# A nanobody against a putative pre-16S rRNA nuclease

The target is a putative pre-16S rRNA nuclease from the Bacteroidota/Chlorobiota group.

Target sequence: MSTLSSEARVVGIDVGTKRVGVAVADPLRLFAQPHGTYAPDEALDVLQALRDADGIARIVVGWPLTEEGTAEEATEMVEAYVERIREALGTVEVAREDERYTSEIAKDLLREAGVSQPGRYDKGRVDAAAAAVILQGFLNRTG

Starting nanobody, numbered sequentially along the chain: EVQLVESGGGVVQPGGSLRLSCVASRITISGNTMAWYRQTPGNQRDWLATILPNGTAAYADSVKGRFTVSRDNAKNTVYLQMNSLRPEDTALYYCRDSLYGYWGQGTLVTVSS

Predicted structure:
């Protein structure tokens, strides 16, 4: 029986009002890699394509937090988007991951990869990297 | 530096067809998700179509059935075939790399008699 890489993927997302960052774990669930940054409707279709191609075992969602008042509004936006994901994908497990400081870590990772000039790229590059940071945090805690 | 260069825009009558091309340089698109957007004056860019590295495509409802995205990885090129064009398809059309967020400069499509 196959114990190899046919397992469904774990996907990380960073939800924003204008853009959604997406990252995907390798089949062995050791490393998160940025997948792309997408418009919100686009991301739903991309997630469906990923599910159809490889399966999705779990979606890890960055969860804005408790910092102070504005965290409650950002949480509602994320909750609403999760509902759209469930409508698009059907039953799928969703896990929450703390995303505080994710943007700074993402910028550092892009710098280490030699992509150090944010002015030449739109902000989407940071969002895909942020999704990867979120996903990697989840993988490190649960793997 | 990475460049995406769109071409194939022009003036066409309603009901007509056009094929747009996006040639990438200094970046290999075979592993990247690529997308097409369009923009009308005074508005933000609207997503139209996306094509994954394996060739799987997704479309916005407004163009589904009329537009087809495809890729030729050997030519480092993405295409948008546009059929049954309407005056409201008049816009500046952009190619985008979804991983890094690079944009092309756009190619103008005008649908009018």
């Amino acid at each position: 029986m196959s114990t190899l890489s046919s397992e469904a993927r774990v996907v990380g997302i960073d939800v924003g009002t204008k853009r959604v960052g997406v990252a995907v774990a390798d089949p062995l669930r050791l490393f998160a890699q940025p997948h792309g940054t997408y418009a919100p409707d686009e991301a739903l279709d991309v997630l469906q394509a990923l599910r159809d191609a490889d399966g999705i075992a779990r979606i890890v969602v960055g969860w804005p937090l408790t910092e102070e008042g504005t965290a409650e509004e950002a949480t509602e936006m994320v909750e609403a988007y999760v509902e759209r994901i469930r409508e698009a994908l059907g039953t799928v497990e969703v896990a929450r991951e703390d995303e505080r400081y994710t943007s700074e870590i993402a910028k550092d990772l892009l710098r280490e990869a030699g992509v150090s000039q944010p002015g030449r790229y739109d902000k989407g590059r940071v969002d895909a990297a942020a999704a990867a940071v979120i996903l990697q945090g989840f993988l490190n805690r649960t793997g | 530096e990475v460049q995406l260069v769109e071409s194939g825009g022009g003036v066409v009558q309603p009901g007509g067809s056009l094929r747009l091309s996006c040639v990438a340089s200094r970046i290999t698109i075979s592993g990247n998700t690529m997308a097409w957007y369009r923009q009308t004056p005074g508005n933000q860019r609207d997503w139209l179509a996306t094509i994954l590295p394996n060739g799987t495509a997704a479309y916005a409802d407004s163009v589904k059935g009329r537009f087809t995205v495809s890729r030729d990885n050997a030519k480092n090129t993405v295409y948008l075939q546009m059929n049954s064009l309407r005056p409201e398809d008049t816009a500046l059309y952009y190619c985008r790399d979804s991983l890094y967020g690079y944009w092309g400069q756009g190619t103008l499509v005008t649908v009018s008699s």

All structures and binding effects described here are computed predictions, not experimental measurements.

## CDR1 and CDR3

The binder's Asn32, in CDR1, has no steady contact with the target. Would you expect Asn32→Leu to loosen the binder's hold? No, the predicted hold tightens. Leucine makes no steady contact either, although binder Glu1 now rests against target Pro118. The contacts leave the gain largely unexplained. This variant becomes the template, the best design so far and the basis for further substitutions.

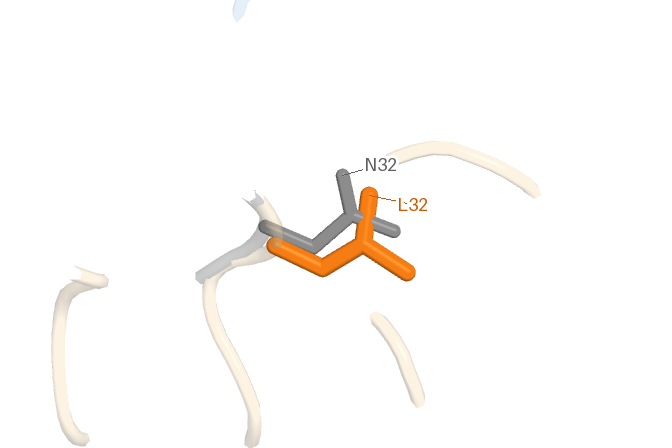
Asn32→Leu, with the old side chain gray and the new one orange; target residues, blue in close-ups, are too distant to appear. The close-ups each come from a single predicted structure, whose polar contacts are dashed; the text counts only contacts that most of the models share.

In CDR3, Leu99 lies against target Pro34. Is the binder improved by Leu99→Asn? It appears not; predicted binding is far worse, and no reliable bound structure emerges. A polar amide is probably a poor partner for proline's nonpolar ring.

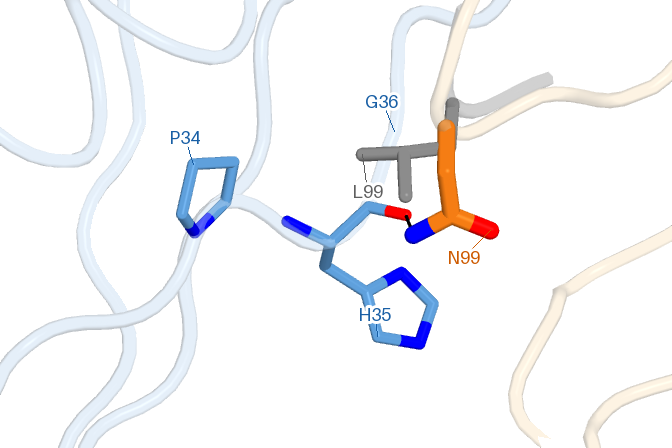
Leu99→Asn beside target Pro34, His35 and Gly36.

Ala35 of CDR1 only grazes target Glu42. Is Ala35→Lys predicted to strengthen or weaken binding? To weaken it greatly, leaving the binder's placement uncertain. Lysine could in principle pair with glutamate, but there may be no room for its long side chain.

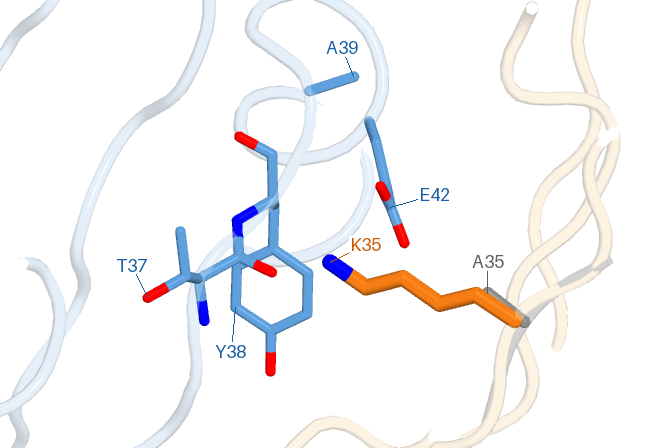
Ala35→Lys, laid onto the template's pose, near target Tyr38 and Glu42.

Arg96 of CDR3 hydrogen-bonds to the backbone of target Thr37 and forms a salt bridge with target Asp122. Arg96→Ser: keep or toss? Toss; computed binding falls sharply, with no dependable pose. Serine presumably lacks the reach and charge to link the target's strand and loop.

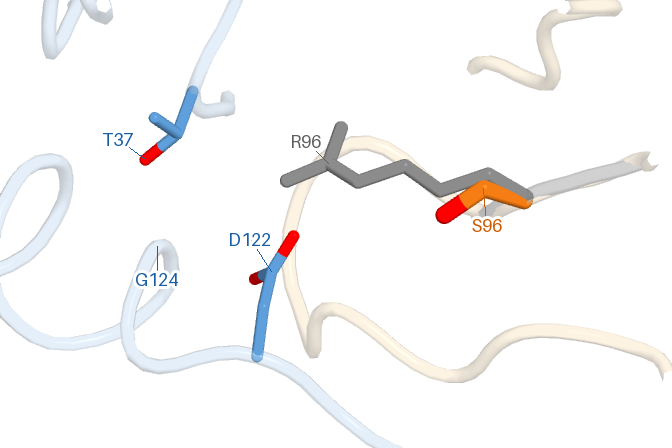
Arg96→Ser, laid onto the template's pose, with target Thr37 and Asp122.

## Facing the target's helix and loop

Ala58 of CDR2 sits against Asp45 on a target helix. Would you expect Ala58→His to loosen the hold? Yes, the predicted hold loosens greatly, and the binder finds no convincing placement. A ring may fit awkwardly where a methyl group met the helix.

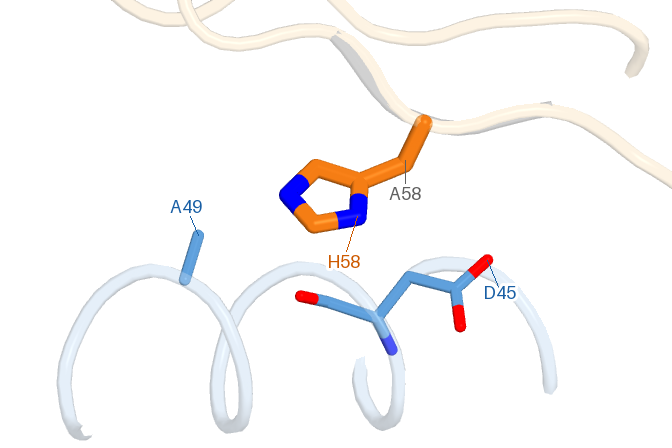
Ala58→His, laid onto the template's pose, near target Asp45 and Ala49.

Tyr102 of CDR3 nestles against Gly119 and Tyr121 in a target loop. Is the binder improved by Tyr102→Trp? It appears not; modelled binding is much poorer and the pose is doubtful. Tryptophan is also aromatic, so the loop seems to need something more particular, perhaps tyrosine's shape or hydroxyl.

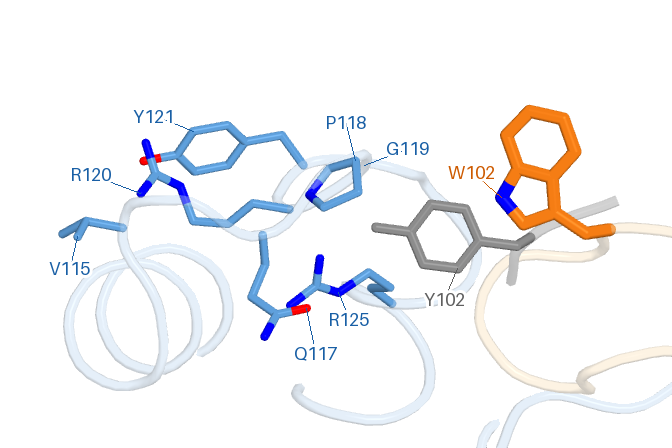
Tyr102→Trp beside the target loop containing Gly119 and Tyr121.

The template still has Arg96 spanning target Thr37 and Asp122. Is Arg96→Tyr predicted to strengthen or weaken binding? To weaken it severely, with no trustworthy complex. Tyrosine is large and can donate a hydrogen bond, but it cannot form the salt bridge, which likely matters more than bulk.

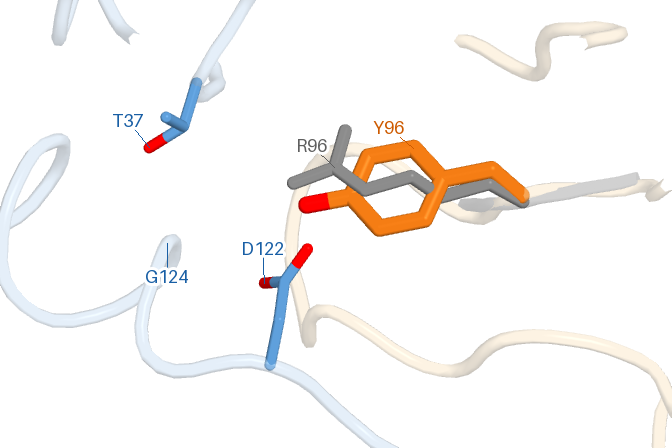
Arg96→Tyr, laid onto the template's pose, with target Thr37 and Asp122.

Thr50 of CDR2 both touches and hydrogen-bonds to target Glu42. Thr50→Asn: keep or toss? Toss; predicted binding drops steeply, and the binding mode is unresolved. Asparagine can donate hydrogen bonds too, so threonine's compact shape and the placement of its hydroxyl probably count.

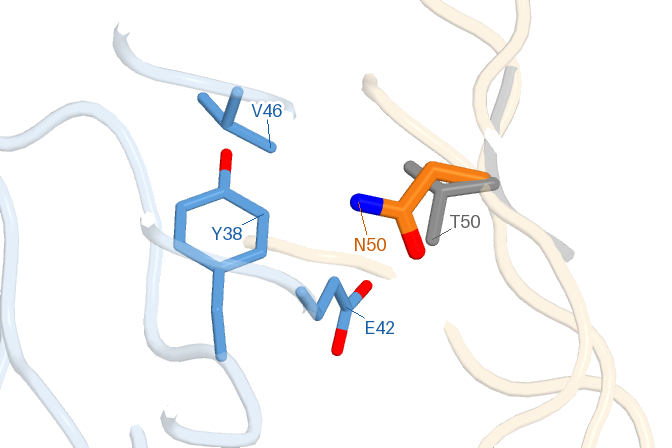
Thr50→Asn, laid onto the template's pose, near target Tyr38, Glu42 and Val46.

Return to binder Ala58, against target Asp45. Would you expect Ala58→Tyr to loosen the hold? Yes, markedly so in the prediction, which offers no credible pose. Like histidine, tyrosine brings a ring with a polar group, which this patch of helix may struggle to accommodate.

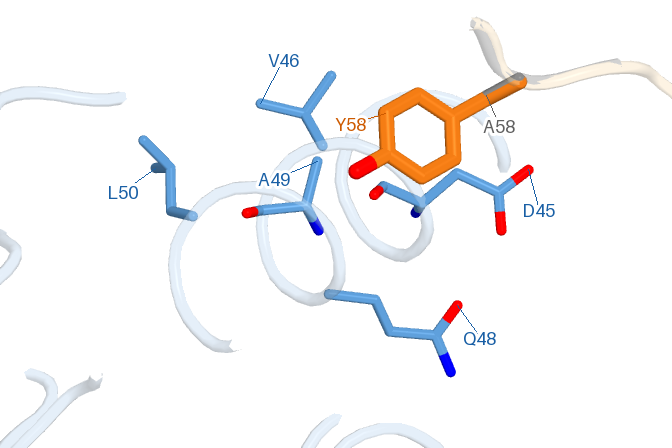
Ala58→Tyr, laid onto the template's pose, near target Asp45, Val46 and Ala49.

At that same contact with target Asp45, is the binder improved by Ala58→Val? It appears so; predicted binding strengthens. Valine keeps the contact, and the binder's framework Trp47 now meets Asp45 too. A modest nonpolar addition plausibly fills space without crowding the helix. The template now carries Leu32 and Val58.

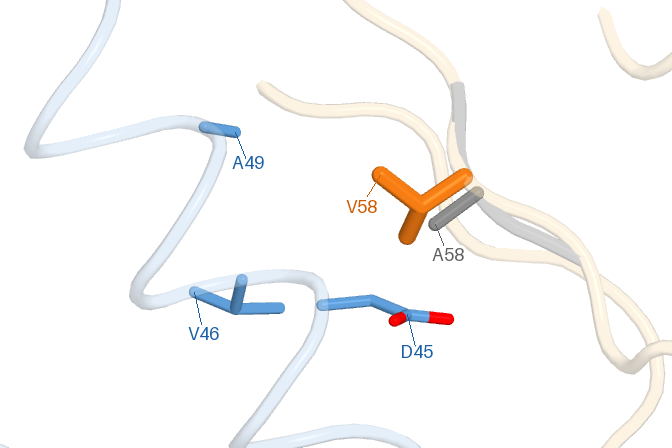
Ala58→Val beside target Asp45, Val46 and Ala49.

## Around target Thr37, Tyr38 and Glu42

In this template, Arg96 retains its bonds to target Thr37 and Asp122. Is Arg96→Met predicted to strengthen or weaken binding? To weaken it greatly. Methionine makes no steady target contact. Binder Trp47 gains a hydrogen bond to target Glu42, but binder Gly101 and Trp103 lose their backbone bonds to target Asp122 and Arg120, and binder Tyr102 leaves target Gly119. Together with serine and tyrosine, this suggests that length is not enough without arginine's charged tip.

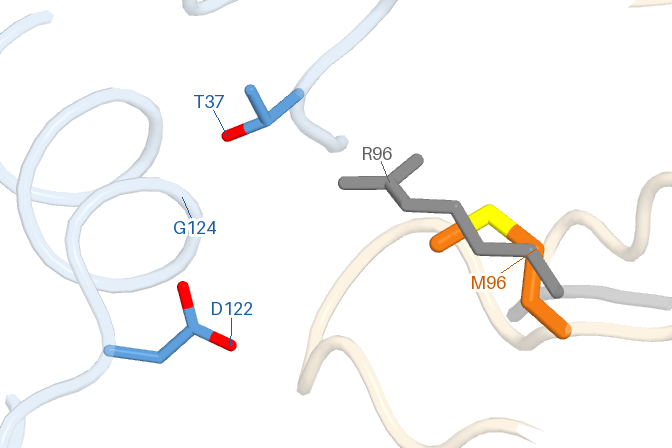
Arg96→Met with target Thr37, Asp122 and Gly124.

Ser98 of CDR3 pairs backbone to backbone with target Thr37 and leans on target Tyr38. Ser98→Gly: keep or toss? Toss; computed binding is far weaker, with no settled pose. Glycine still has the backbone groups, but it offers Tyr38 no side chain and may leave the loop too flexible.

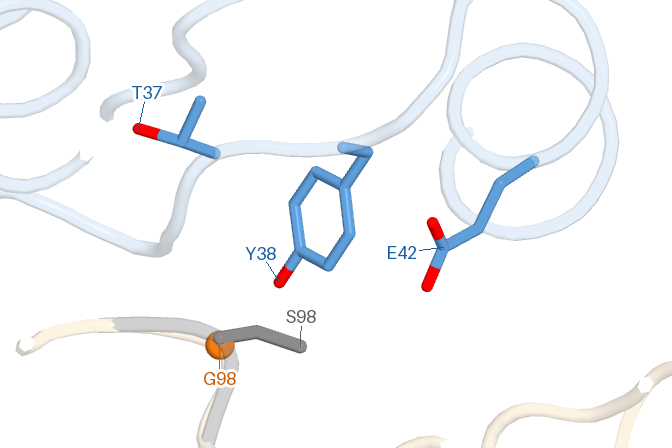
Ser98→Gly, laid onto the template's pose, near target Thr37 and Tyr38.

Binder Thr50 still hydrogen-bonds to target Glu42. Would you expect Thr50→Arg to loosen the hold? Yes, the predicted hold is much looser, and the binder cannot be placed reliably. As with asparagine, fit seems to be the difficulty, and an opposite charge does not make up for it.

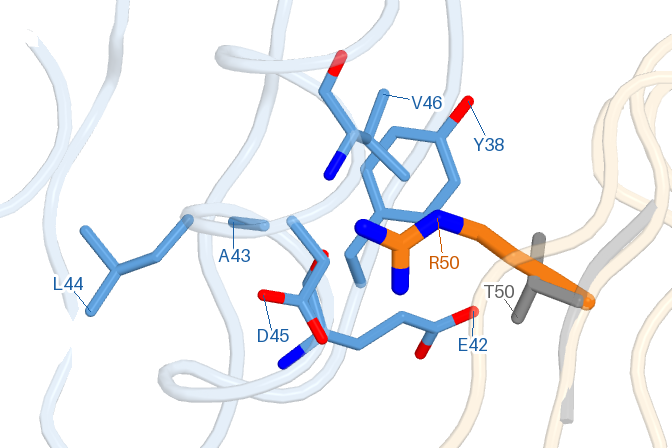
Thr50→Arg, laid onto the template's pose, near target Tyr38, Glu42 and Asp45.

Consider again binder Ser98, beside target Thr37 and Tyr38. Is the binder improved by Ser98→Thr? It appears not; predicted binding worsens, though less than with glycine. Threonine keeps serine's contacts and adds a hydrogen bond to target Tyr38, while binder Trp47 gains one to target Glu42. However, the backbone bonds from binder Gly101 and Trp103 to the target loop disappear, as does binder Tyr102's contact with target Gly119. The extra methyl may shift CDR3, so that local gains cost contacts farther along.

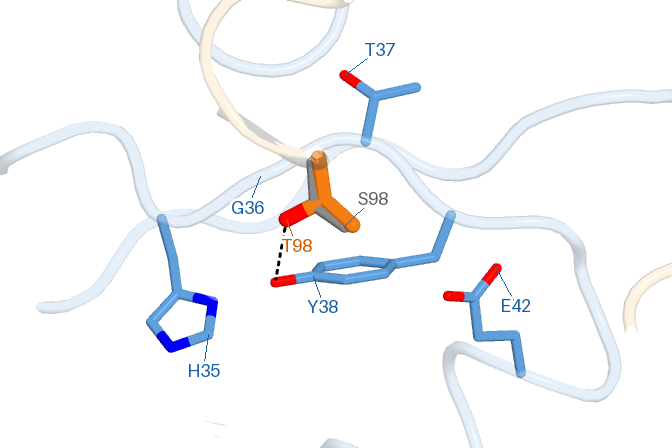
Ser98→Thr beside target Thr37, Tyr38 and Glu42.

Thr33 of CDR1 also rests on target Tyr38. Is Thr33→Trp predicted to strengthen or weaken binding? To weaken it drastically, leaving the complex ill defined. Aromatic rings can stack well, but tryptophan is probably too big for the space threonine occupies.

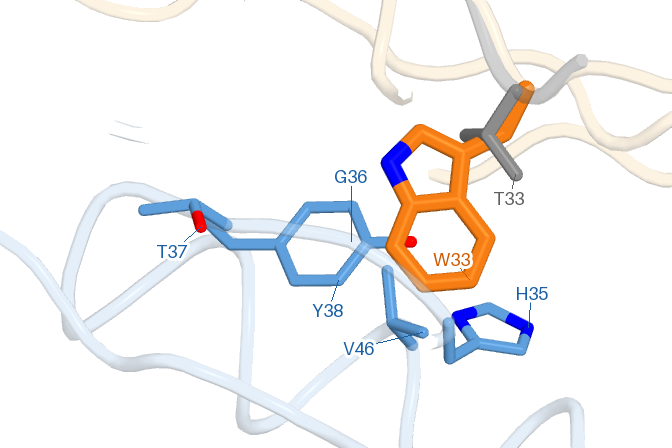
Thr33→Trp, laid onto the template's pose, near target Thr37, Tyr38 and Val46.

Nearby, binder Ala35 just brushes target Glu42. Ala35→Asn: keep or toss? Toss; modelled binding is much worse, and no clear pose is found. Since both lysine and the shorter asparagine fare badly, alanine's light contact may reflect a tight space with little room for polar groups.

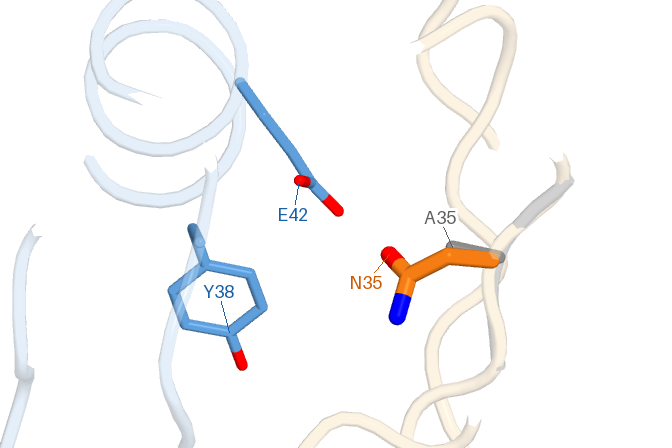
Ala35→Asn, laid onto the template's pose, near target Tyr38 and Glu42.

## The flanks of the interface

In the current template, Tyr102 touches target Gln117, Gly119 and Tyr121 and hydrogen-bonds to the backbone of Gln117. Would you expect Tyr102→Pro to loosen the hold? Yes, the predicted loss is large, and the binder's position becomes uncertain. Proline, like tryptophan, probably cannot reproduce tyrosine's fit, and it also constrains the backbone between binder Gly101 and Trp103, which both bond to the target.

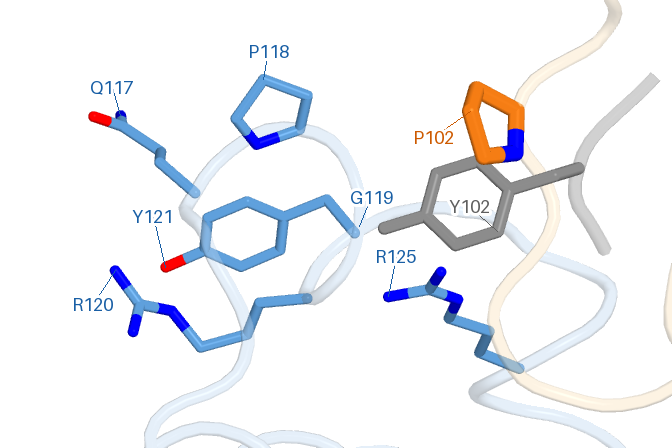
Tyr102→Pro beside target Gln117, Gly119 and Tyr121.

In CDR2, Val58 lies against target Asp45. Is the binder improved by Val58→Phe? It appears not; predicted binding worsens. Phenylalanine keeps that contact and reaches target Ala49, while binder Gln44 meets target Lys18 and binder Trp47 trades target Asp45 for Ala39. Binder Gly101 loses its backbone bond to target Asp122, and binder Tyr102 parts from target Tyr121. The ring may tilt the binder away from the loop. Unlike histidine and tyrosine, it still gives a defined pose, perhaps because it has no polar group to bury.

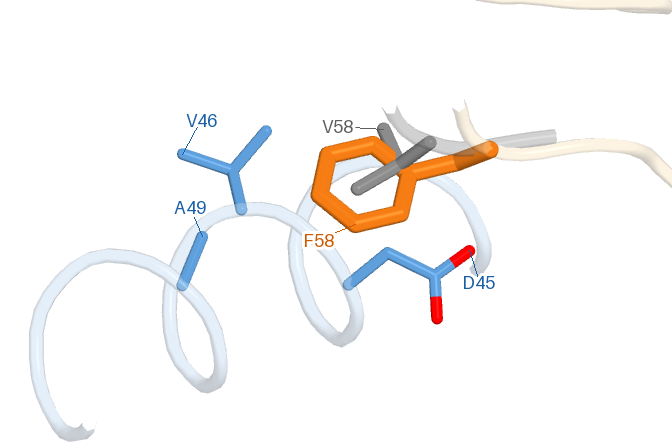
Val58→Phe beside target Asp45, Val46 and Ala49.

## What this target wants from a binder

The best design overall carries Asn32→Leu/Ala58→Val. Its predicted binding is far better than that of the starting nanobody, and its interface is modelled with confidence.

Final sequence: EVQLVESGGGVVQPGGSLRLSCVASRITISGLTMAWYRQTPGNQRDWLATILPNGTAVYADSVKGRFTVSRDNAKNTVYLQMNSLRPEDTALYYCRDSLYGYWGQGTLVTVSS

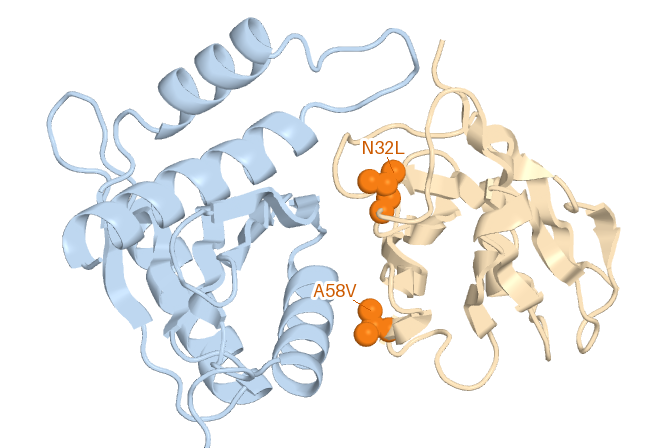
The final complex, with the target pale blue, the binder pale orange, and the side chains from Asn32→Leu/Ala58→Val as orange spheres.

Along the target's strand and loop, the predictions favor keeping CDR3 intact. Binder position 96 wants arginine, linking target Thr37 and Asp122. Position 98 does best with serine beside target Thr37 and Tyr38, position 99 with nonpolar leucine on target Pro34, and position 102 with tyrosine against the loop from target Gln117 to Tyr121. Backbone bonds from binder Gly101 and Trp103 help secure that loop.

Toward target Tyr38 and the neighboring helix, the predictions favor compact side chains: binder Thr33 on Tyr38, Ala35 and Thr50 by Glu42, and Val58 on Asp45. The binder's framework Tyr37 and Trp47 also engage this helix, though neither is varied here. Leucine is preferred to asparagine at binder position 32, for no clear structural reason.

The predictions argue against rings at binder positions 33 and 58, long positive side chains at 35 or 50 despite the nearby glutamate, and asparagine at 35, 50 or 99. They also disfavor substitutions that add local contacts while giving up the backbone bonds to the target's loop.